# Minibinder mutations against a Burkholderia phage-related integrase

An arginine projects from a strand at the binding site, with aromatic residues and other arginines nearby. The target is a phage-related integrase from the Burkholderia cepacia complex, possibly a single domain of it, and the binder is a helical protein of 91 residues. All structures and binding outcomes here come from computation, not from experiment.

Target sequence: MATPIVSKTARDKLPPRREPYFARVQSGLYVGFRKLAEGDGTWIARRRNEAGKQEYKALGTLPSFDDAVKATLEWSKAADAVDVRTELTH

Starting binder: SKKKMKKARKKYKKRIKKAKSEKEAEKIFEELIRKLFDAIEKGEITEDEFYSLMSWPFIFDLDDIFEERYGSNFIEFFYEVLAKEREKRKQ

Structure prediction before any mutation:
Amino acid sequence: MATPIVSKTARDKLPPRREPYFARVQSGLYVGFRKLAEGDGTWIARRRNEAGKQEYKALGTLPSFDDAVKATLEWSKAADAVDVRTELTH
Amino acid sequence: SKKKMKKARKKYKKRIKKAKSEKEAEKIFEELIRKLFDAIEKGEITEDEFYSLMSWPFIFDLDDIFEERYGSNFIEFFYEVLAKEREKRKQ
Repeated sequence: MATPIVSKTARDKLPPRREPYFARVQSGLYVGFRKLAEGDGTWIARRRNEAGKQEYKALGTLPSFDDAVKATLEWSKAADAVDVRTELTH
Repeated sequence: SKKKMKKARKKYKKRIKKAKSEKEAEKIFEELIRKLFDAIEKGEITEDEFYSLMSWPFIFDLDDIFEERYGSNFIEFFYEVLAKEREKRKQ
């Protein structure tokens, strides 16, 4: 069994729907692919922040799962840096 | 129907939290999936109802539990269980 959003072939076979299909990047960090009836589909990232709340970032149209994972990780690192900075100002 | 799905999610989440091992937790989830596929075949629920029960908030909650307790990737297990069950029922 393979996560259904890693390869283009797998993504092309997905039924279109409103909710994204998610894969886990690392603990508390996910990348999703929204399969559209027409077009290339769109990517979204989801993270659990230090407060335990869920945060989402629209990633747009990216050519591959690897690009989406890289964007997700970059966003998470930037968001973590903000969280640490906020904690240090207590 | 929505009330029944919310109750079923709560029941299985509670059972998974009470599991004494990763294998026991996995078997509980596999049981849920088998029962839902059986219900679809019997006409007791629709495919739309199945996916509504398997909502991403529910699946993410289970992933949090598996990560916290076992250090494992429930998302991959979720897809694996679905694929295995679908394959069994094509035969």

In the starting model, binder helix 4 sets Trp56 and Phe60 against the target's aromatic residues, while its Asp63 and Glu67 pair with target Arg24. A loop leads on to helix 5, which reaches the target's N-terminus. Each design is compared with the template, the best design up to that point. Mutated residues always belong to the binder, and their contact partners to the target.

## Trp56Arg/Glu67Asn/Ser72Gly

Trp56Arg/Glu67Asn/Ser72Gly is predicted to be severely damaging, and no reliable complex emerges. In the template, Trp56 rests on target Tyr21 and Phe22 and hydrogen-bonds to the Pro20 backbone. Glu67 forms a salt bridge with Arg24, which also hydrogen-bonds to the Ser72 backbone. Lost aromatic packing, lost charge and a looser loop could each contribute.

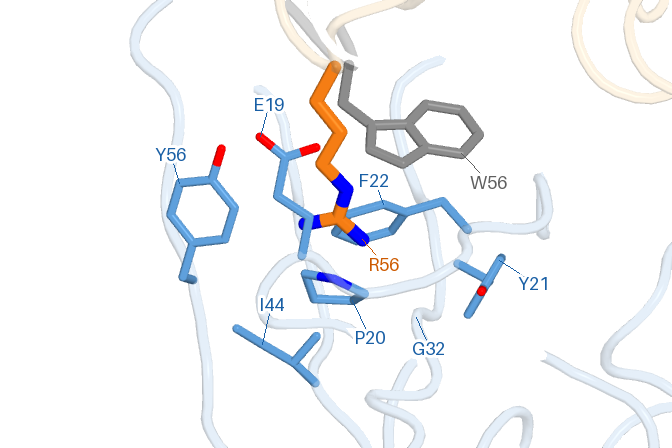
Trp56Arg laid onto the template's pose near target Pro20, Tyr21 and Phe22, with the old side chain gray, the new one orange and target residues blue. Throughout, dashed lines are the polar contacts of just the one model drawn; the description keeps to bonds found in a majority of the models.

## Glu67Asp/Asn73Asp/Glu76Val

Glu67Asp/Asn73Asp/Glu76Val is expected to enhance affinity. The shorter Asp67 keeps the salt bridge to target Arg24 and adds a hydrogen bond to Ser27. Asp73 lies against Arg24 as asparagine did, now with a complementary charge, while Val76 only grazes the target's N-terminus. The individual contributions cannot be separated, and all three mutations enter the template.

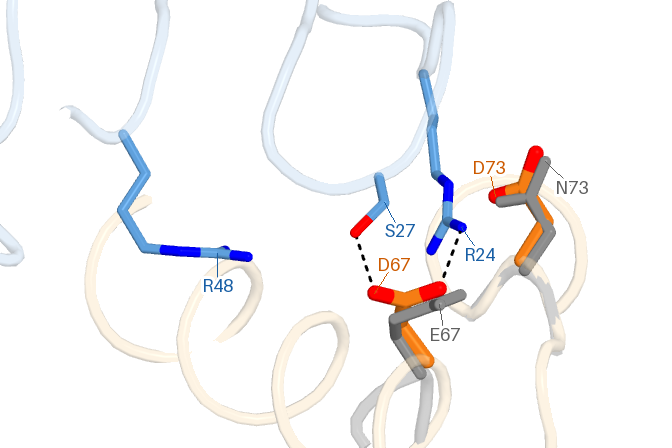
Glu67Asp and Asn73Asp with target Arg24, Ser27 and Arg48.

## Tyr51Trp

Tyr51Trp is predicted to be tolerated, with essentially no change in binding. Both rings, on binder helix 3, merely brush target Arg17, so the larger one appears to gain no useful surface. Tyr51 stays.

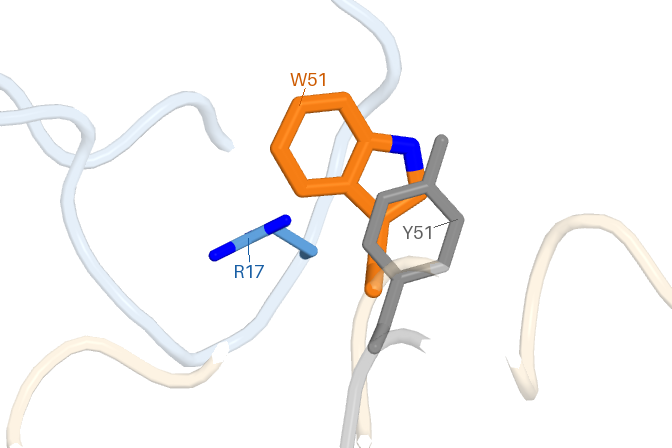
Tyr51Trp beside target Arg17.

## Phe60Tyr

With Phe60Tyr, computed binding goes down sharply and the pose becomes uncertain. Phe60 nestles against target Phe22, Tyr30 and Arg46. Tyrosine adds only a hydroxyl, which suggests that this spot lacks either room or a hydrogen-bonding partner for it.

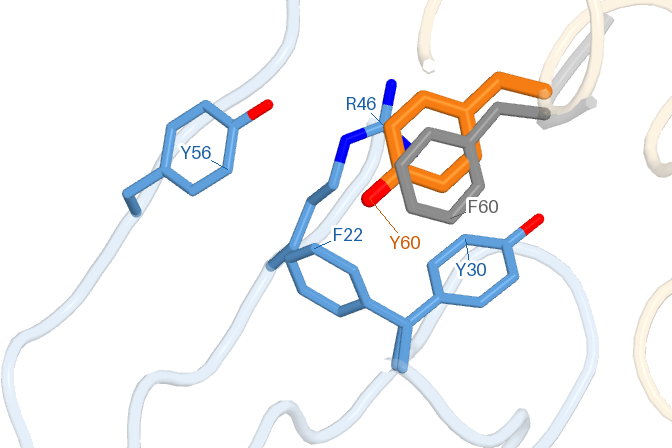
Phe60Tyr superimposed on the template's pose, with target Phe22, Tyr30 and Arg46.

## Asp63Asn

Asp63Asn is expected to reduce affinity greatly, leaving no dependable pose. Asp63 forms a salt bridge with target Arg24 and both hydrogen-bonds to and leans on Tyr30. Asparagine has nearly the same shape but is neutral, so the charge is probably what matters.

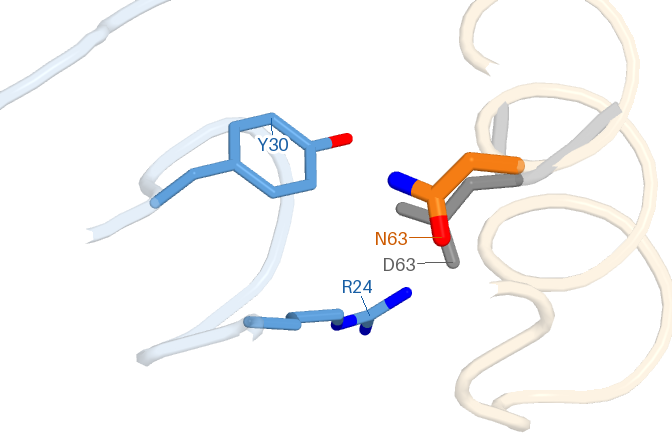
Asp63Asn laid onto the template's pose, with target Arg24 and Tyr30.

## Asp73Lys

Asp73Lys is predicted to diminish binding drastically, and the binder cannot be placed with confidence. Asp73 sits against target Arg24, as the neutral asparagine did earlier. A long, positive side chain there plausibly repels the arginine.

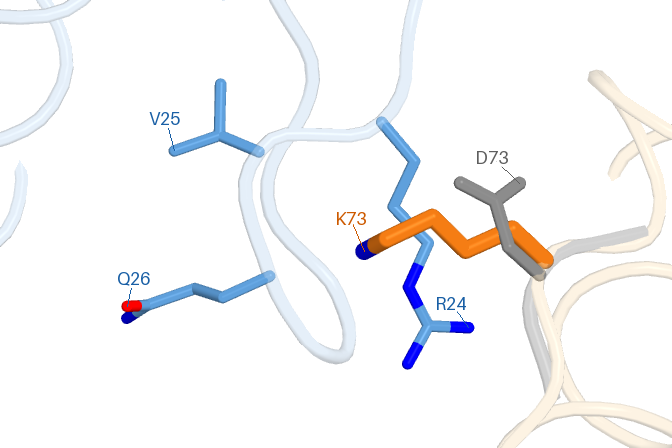
Asp73Lys overlaid on the template's pose near target Arg24, Val25 and Gln26.

## Tyr79Trp

Computed binding goes up with Tyr79Trp. Tyrosine contacts target Ala2 and Pro4 and hydrogen-bonds to the Phe22 backbone. Tryptophan preserves these interactions and extends to Thr3 and Tyr21, while binder Ile75 gains contact with Ala23. The broader ring seems to fill the space between the target's N-terminus and strand more fully. Trp79 joins the template.

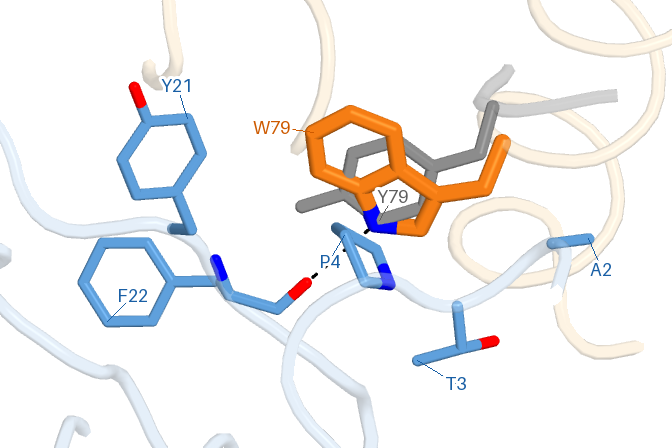
Tyr79Trp among target Ala2, Thr3, Pro4, Tyr21 and Phe22.

## Asp48Gln/Asp64Ala/Asp67Glu

Asp48Gln/Asp64Ala/Asp67Glu is predicted to be highly damaging and yields no credible pose. In the template, these aspartates pair with target Arg17, Arg48 and Arg24, respectively. Glutamate at 67 formed its salt bridge in the starting binder, so neutralizing positions 48 and 64 is the likelier cause, though this design cannot establish that.

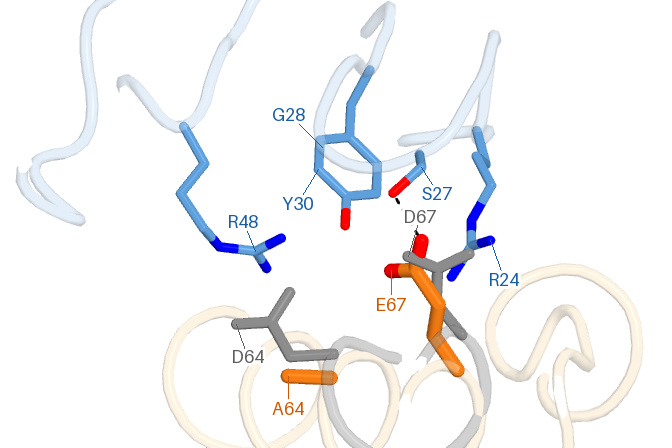
Asp67Glu and Asp64Ala with target Arg24, Ser27, Tyr30 and Arg48.

## Asp48Gly

Asp48Gly is expected to reduce affinity substantially. The salt bridge to target Arg17 disappears, glycine makes no lasting contact, and binder Asp67 no longer packs against Ser27. The ion pair may anchor this end of the interface, although glycine could also destabilize helix 3.

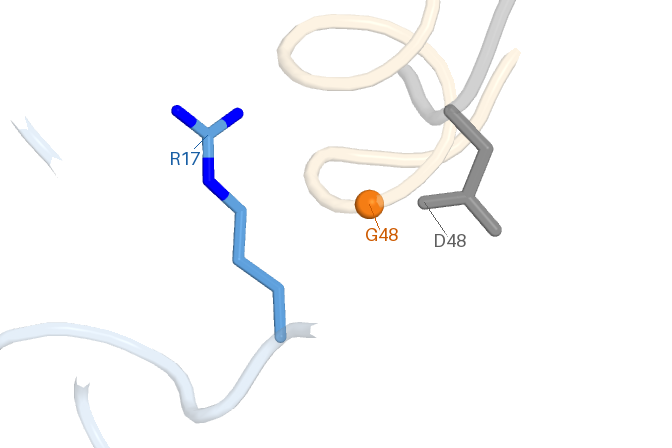
Asp48Gly beside target Arg17.

## Asp64Glu

Under Asp64Glu, computed binding goes down. The salt bridge to target Arg48 survives, but binder Tyr51 loses the packing against Arg17 that it has in the current template. The extra methylene may shift the binder slightly, implying that reach matters as well as charge.

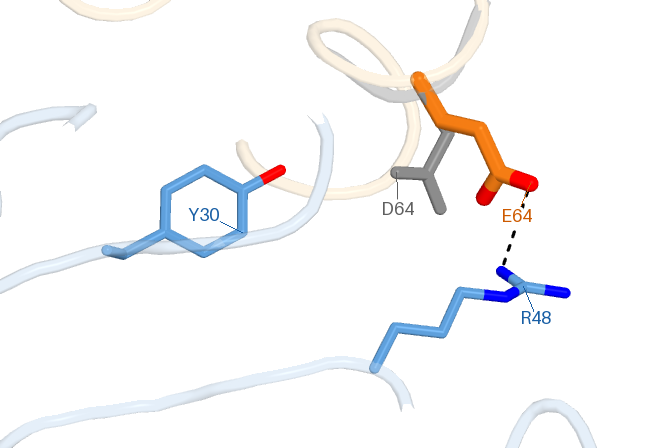
Asp64Glu with target Tyr30 and Arg48.

## Phe60Arg

Phe60Arg is predicted to diminish binding severely, with no trustworthy pose. It replaces the ring lying on target Phe22, Tyr30 and Arg46 with a flexible, charged chain. Poorer packing and repulsion from Arg46 are both plausible causes.

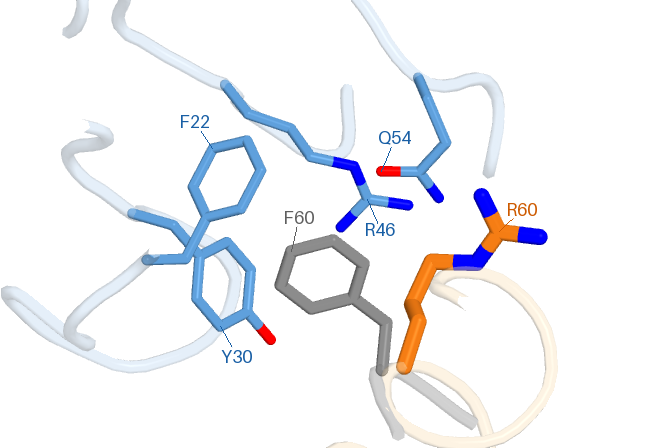
Phe60Arg laid onto the template's pose, with target Phe22, Tyr30 and Arg46.

## Phe60Met

Phe60Met is expected to reduce affinity by a wide margin. Methionine still reaches target Phe22, Tyr30 and Arg46, but packing is lost between binder Asp67 and target Ser27, and between binder Trp79 and target Ala2. Together with the tyrosine and arginine results, this suggests that the spot needs a flat, wholly nonpolar ring and that hydrophobicity alone is insufficient.

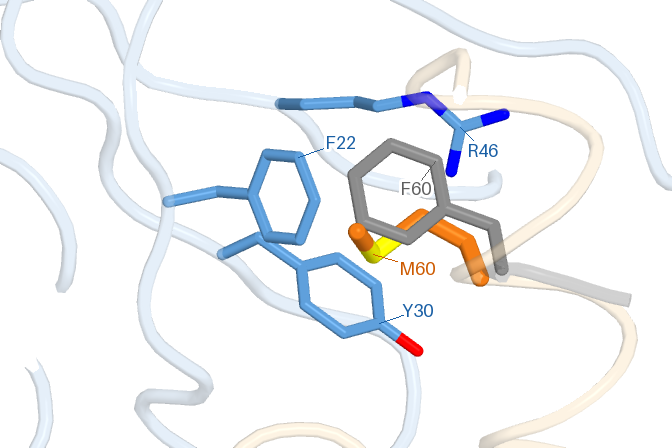
Phe60Met against target Phe22, Tyr30 and Arg46.

## Ser72Gln

Computed binding goes down steeply with Ser72Gln. The backbone hydrogen bond to target Arg24 remains, so the contacts do not explain the result. Serine may help to shape the binder's loop in a way that glutamine cannot.

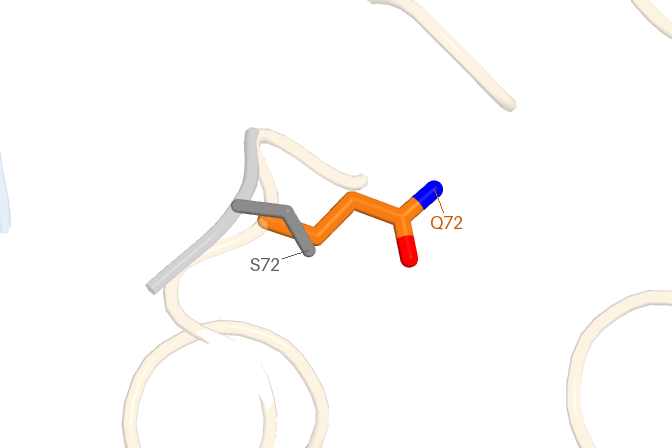
Ser72Gln, with no target residue close enough to be drawn.

## Ile75Val

Ile75Val is predicted to be advantageous. Valine touches the same target residues as isoleucine, Ala23, Arg24 and Tyr30, while binder Asp67 gives up its packing on Ser27. The contacts offer no clear reason for the gain, though a smaller side chain may settle more easily against the strand. Val75 is carried forward.

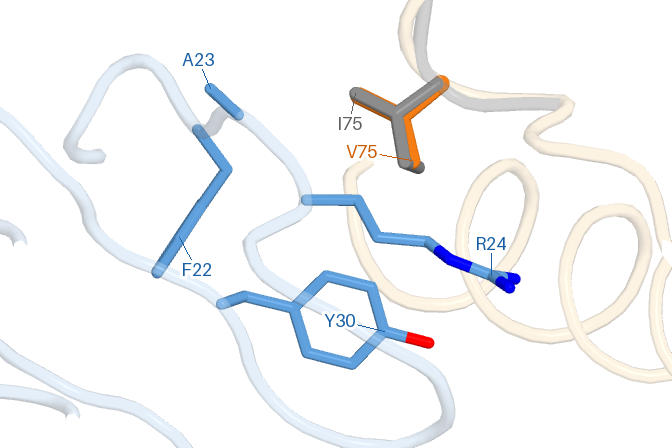
Ile75Val against target Phe22, Ala23, Arg24 and Tyr30.

## Ser52Tyr/Asp67His/Val76Asn

Ser52Tyr/Asp67His/Val76Asn is predicted to diminish binding markedly. Ser52 only skims target Arg17, and Tyr52 finds no stable partner. His67 abandons Arg24 and Ser27 for Arg48, while Asn76 hydrogen-bonds to the Arg24 backbone.

The rest of the interface rearranges. Binder Asp63 switches its salt bridge from target Arg24 to Arg48 and loses its packing on Tyr30, and binder Tyr51 leaves Arg17. New bonds from binder Asp73 to Arg24 and from the Trp56 backbone to Glu19 apparently do not compensate. No single mutation can be held responsible.

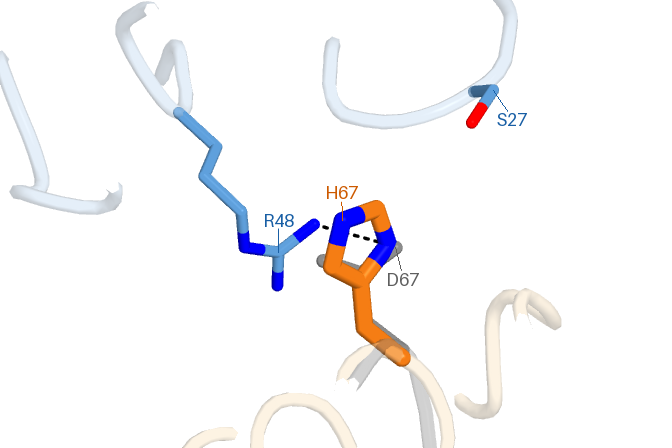
Asp67His with target Ser27 and Arg48, the old binder laid onto the new pose.

## Tyr51Glu/Val75Ile/Val76Ile

Tyr51Glu/Val75Ile/Val76Ile is expected to reduce affinity. Despite its complementary charge, Glu51 only brushes target Arg17, on which tyrosine packs. Ile75 retains valine's partners, and Ile76 stays at the fringe near Ala2 and Thr3. Reversing the favorable mutation at 75 may account for part of the decline, as may losing the ring at 51.

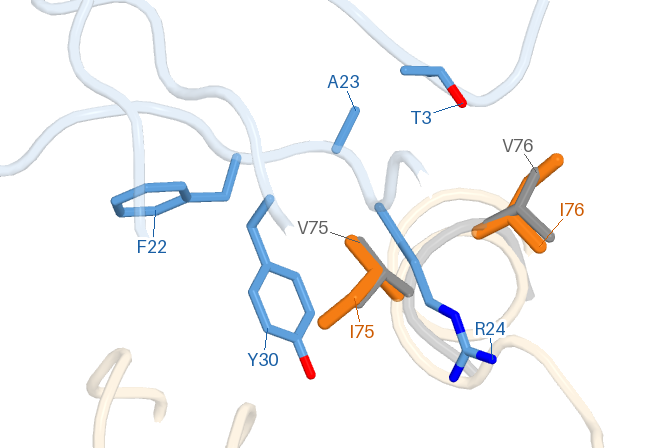
Val75Ile and Val76Ile with target Thr3, Ala23, Arg24 and Tyr30.

## Tyr51Trp

On the current template, Tyr51Trp is predicted to leave binding about the same. Both rings now pack against target Arg17, and either seems an adequate surface for the arginine. The template keeps tyrosine.

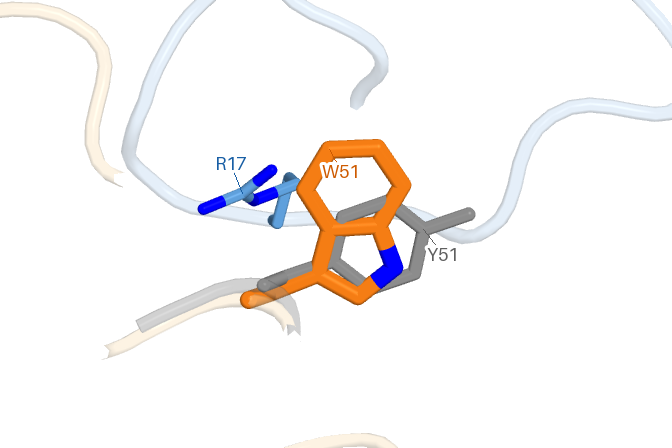
Tyr51Trp in the current template, next to target Arg17.

## The final design

The best design carries Glu67Asp/Asn73Asp/Ile75Val/Glu76Val/Tyr79Trp. It is predicted to bind far better than the starting binder, and its interface is modelled with confidence.

Final binder: SKKKMKKARKKYKKRIKKAKSEKEAEKIFEELIRKLFDAIEKGEITEDEFYSLMSWPFIFDLDDIFDERYGSDFVVFFWEVLAKEREKRKQ

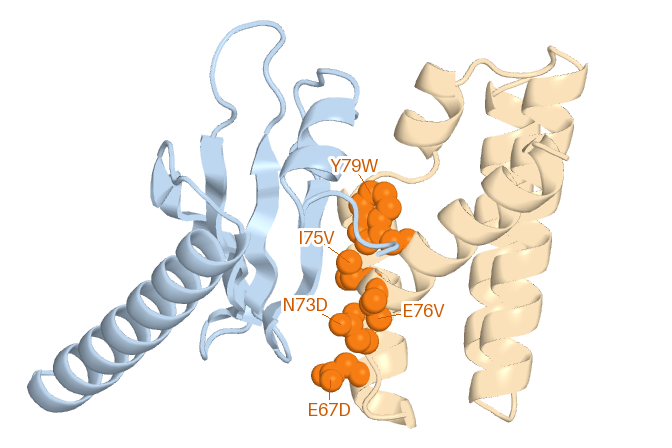
The final complex, with the target pale blue, the binder pale orange and side chains that differ from the start as orange spheres.

## What the target wants from a binder

The predictions favor short acidic side chains facing the target's arginines. Binder Asp63 and Asp67 pair with Arg24, with Asp73 alongside and the Ser72 backbone adding a hydrogen bond. Asp48 pairs with target Arg17, and Asp64 with target Arg48.

They also favor closely fitted nonpolar packing along the target's strands. This means phenylalanine at binder position 60, tryptophan at 79 and the compact valine at 75. Binder Trp56 covers target Tyr21 and Phe22 and, like Trp79, hydrogen-bonds to the target's backbone, although it is never varied alone. Position 51 accepts tyrosine or tryptophan.

The changes to avoid, according to the predictions, are removing the acid at binder position 48 or 63, lengthening it at 64, and placing a positive charge at 73. Tyrosine, arginine or methionine at 60 and glutamine at 72 are also disfavored. Keeping the same contact partners is no guarantee of keeping predicted affinity, so side-chain size and shape deserve as much attention as charge.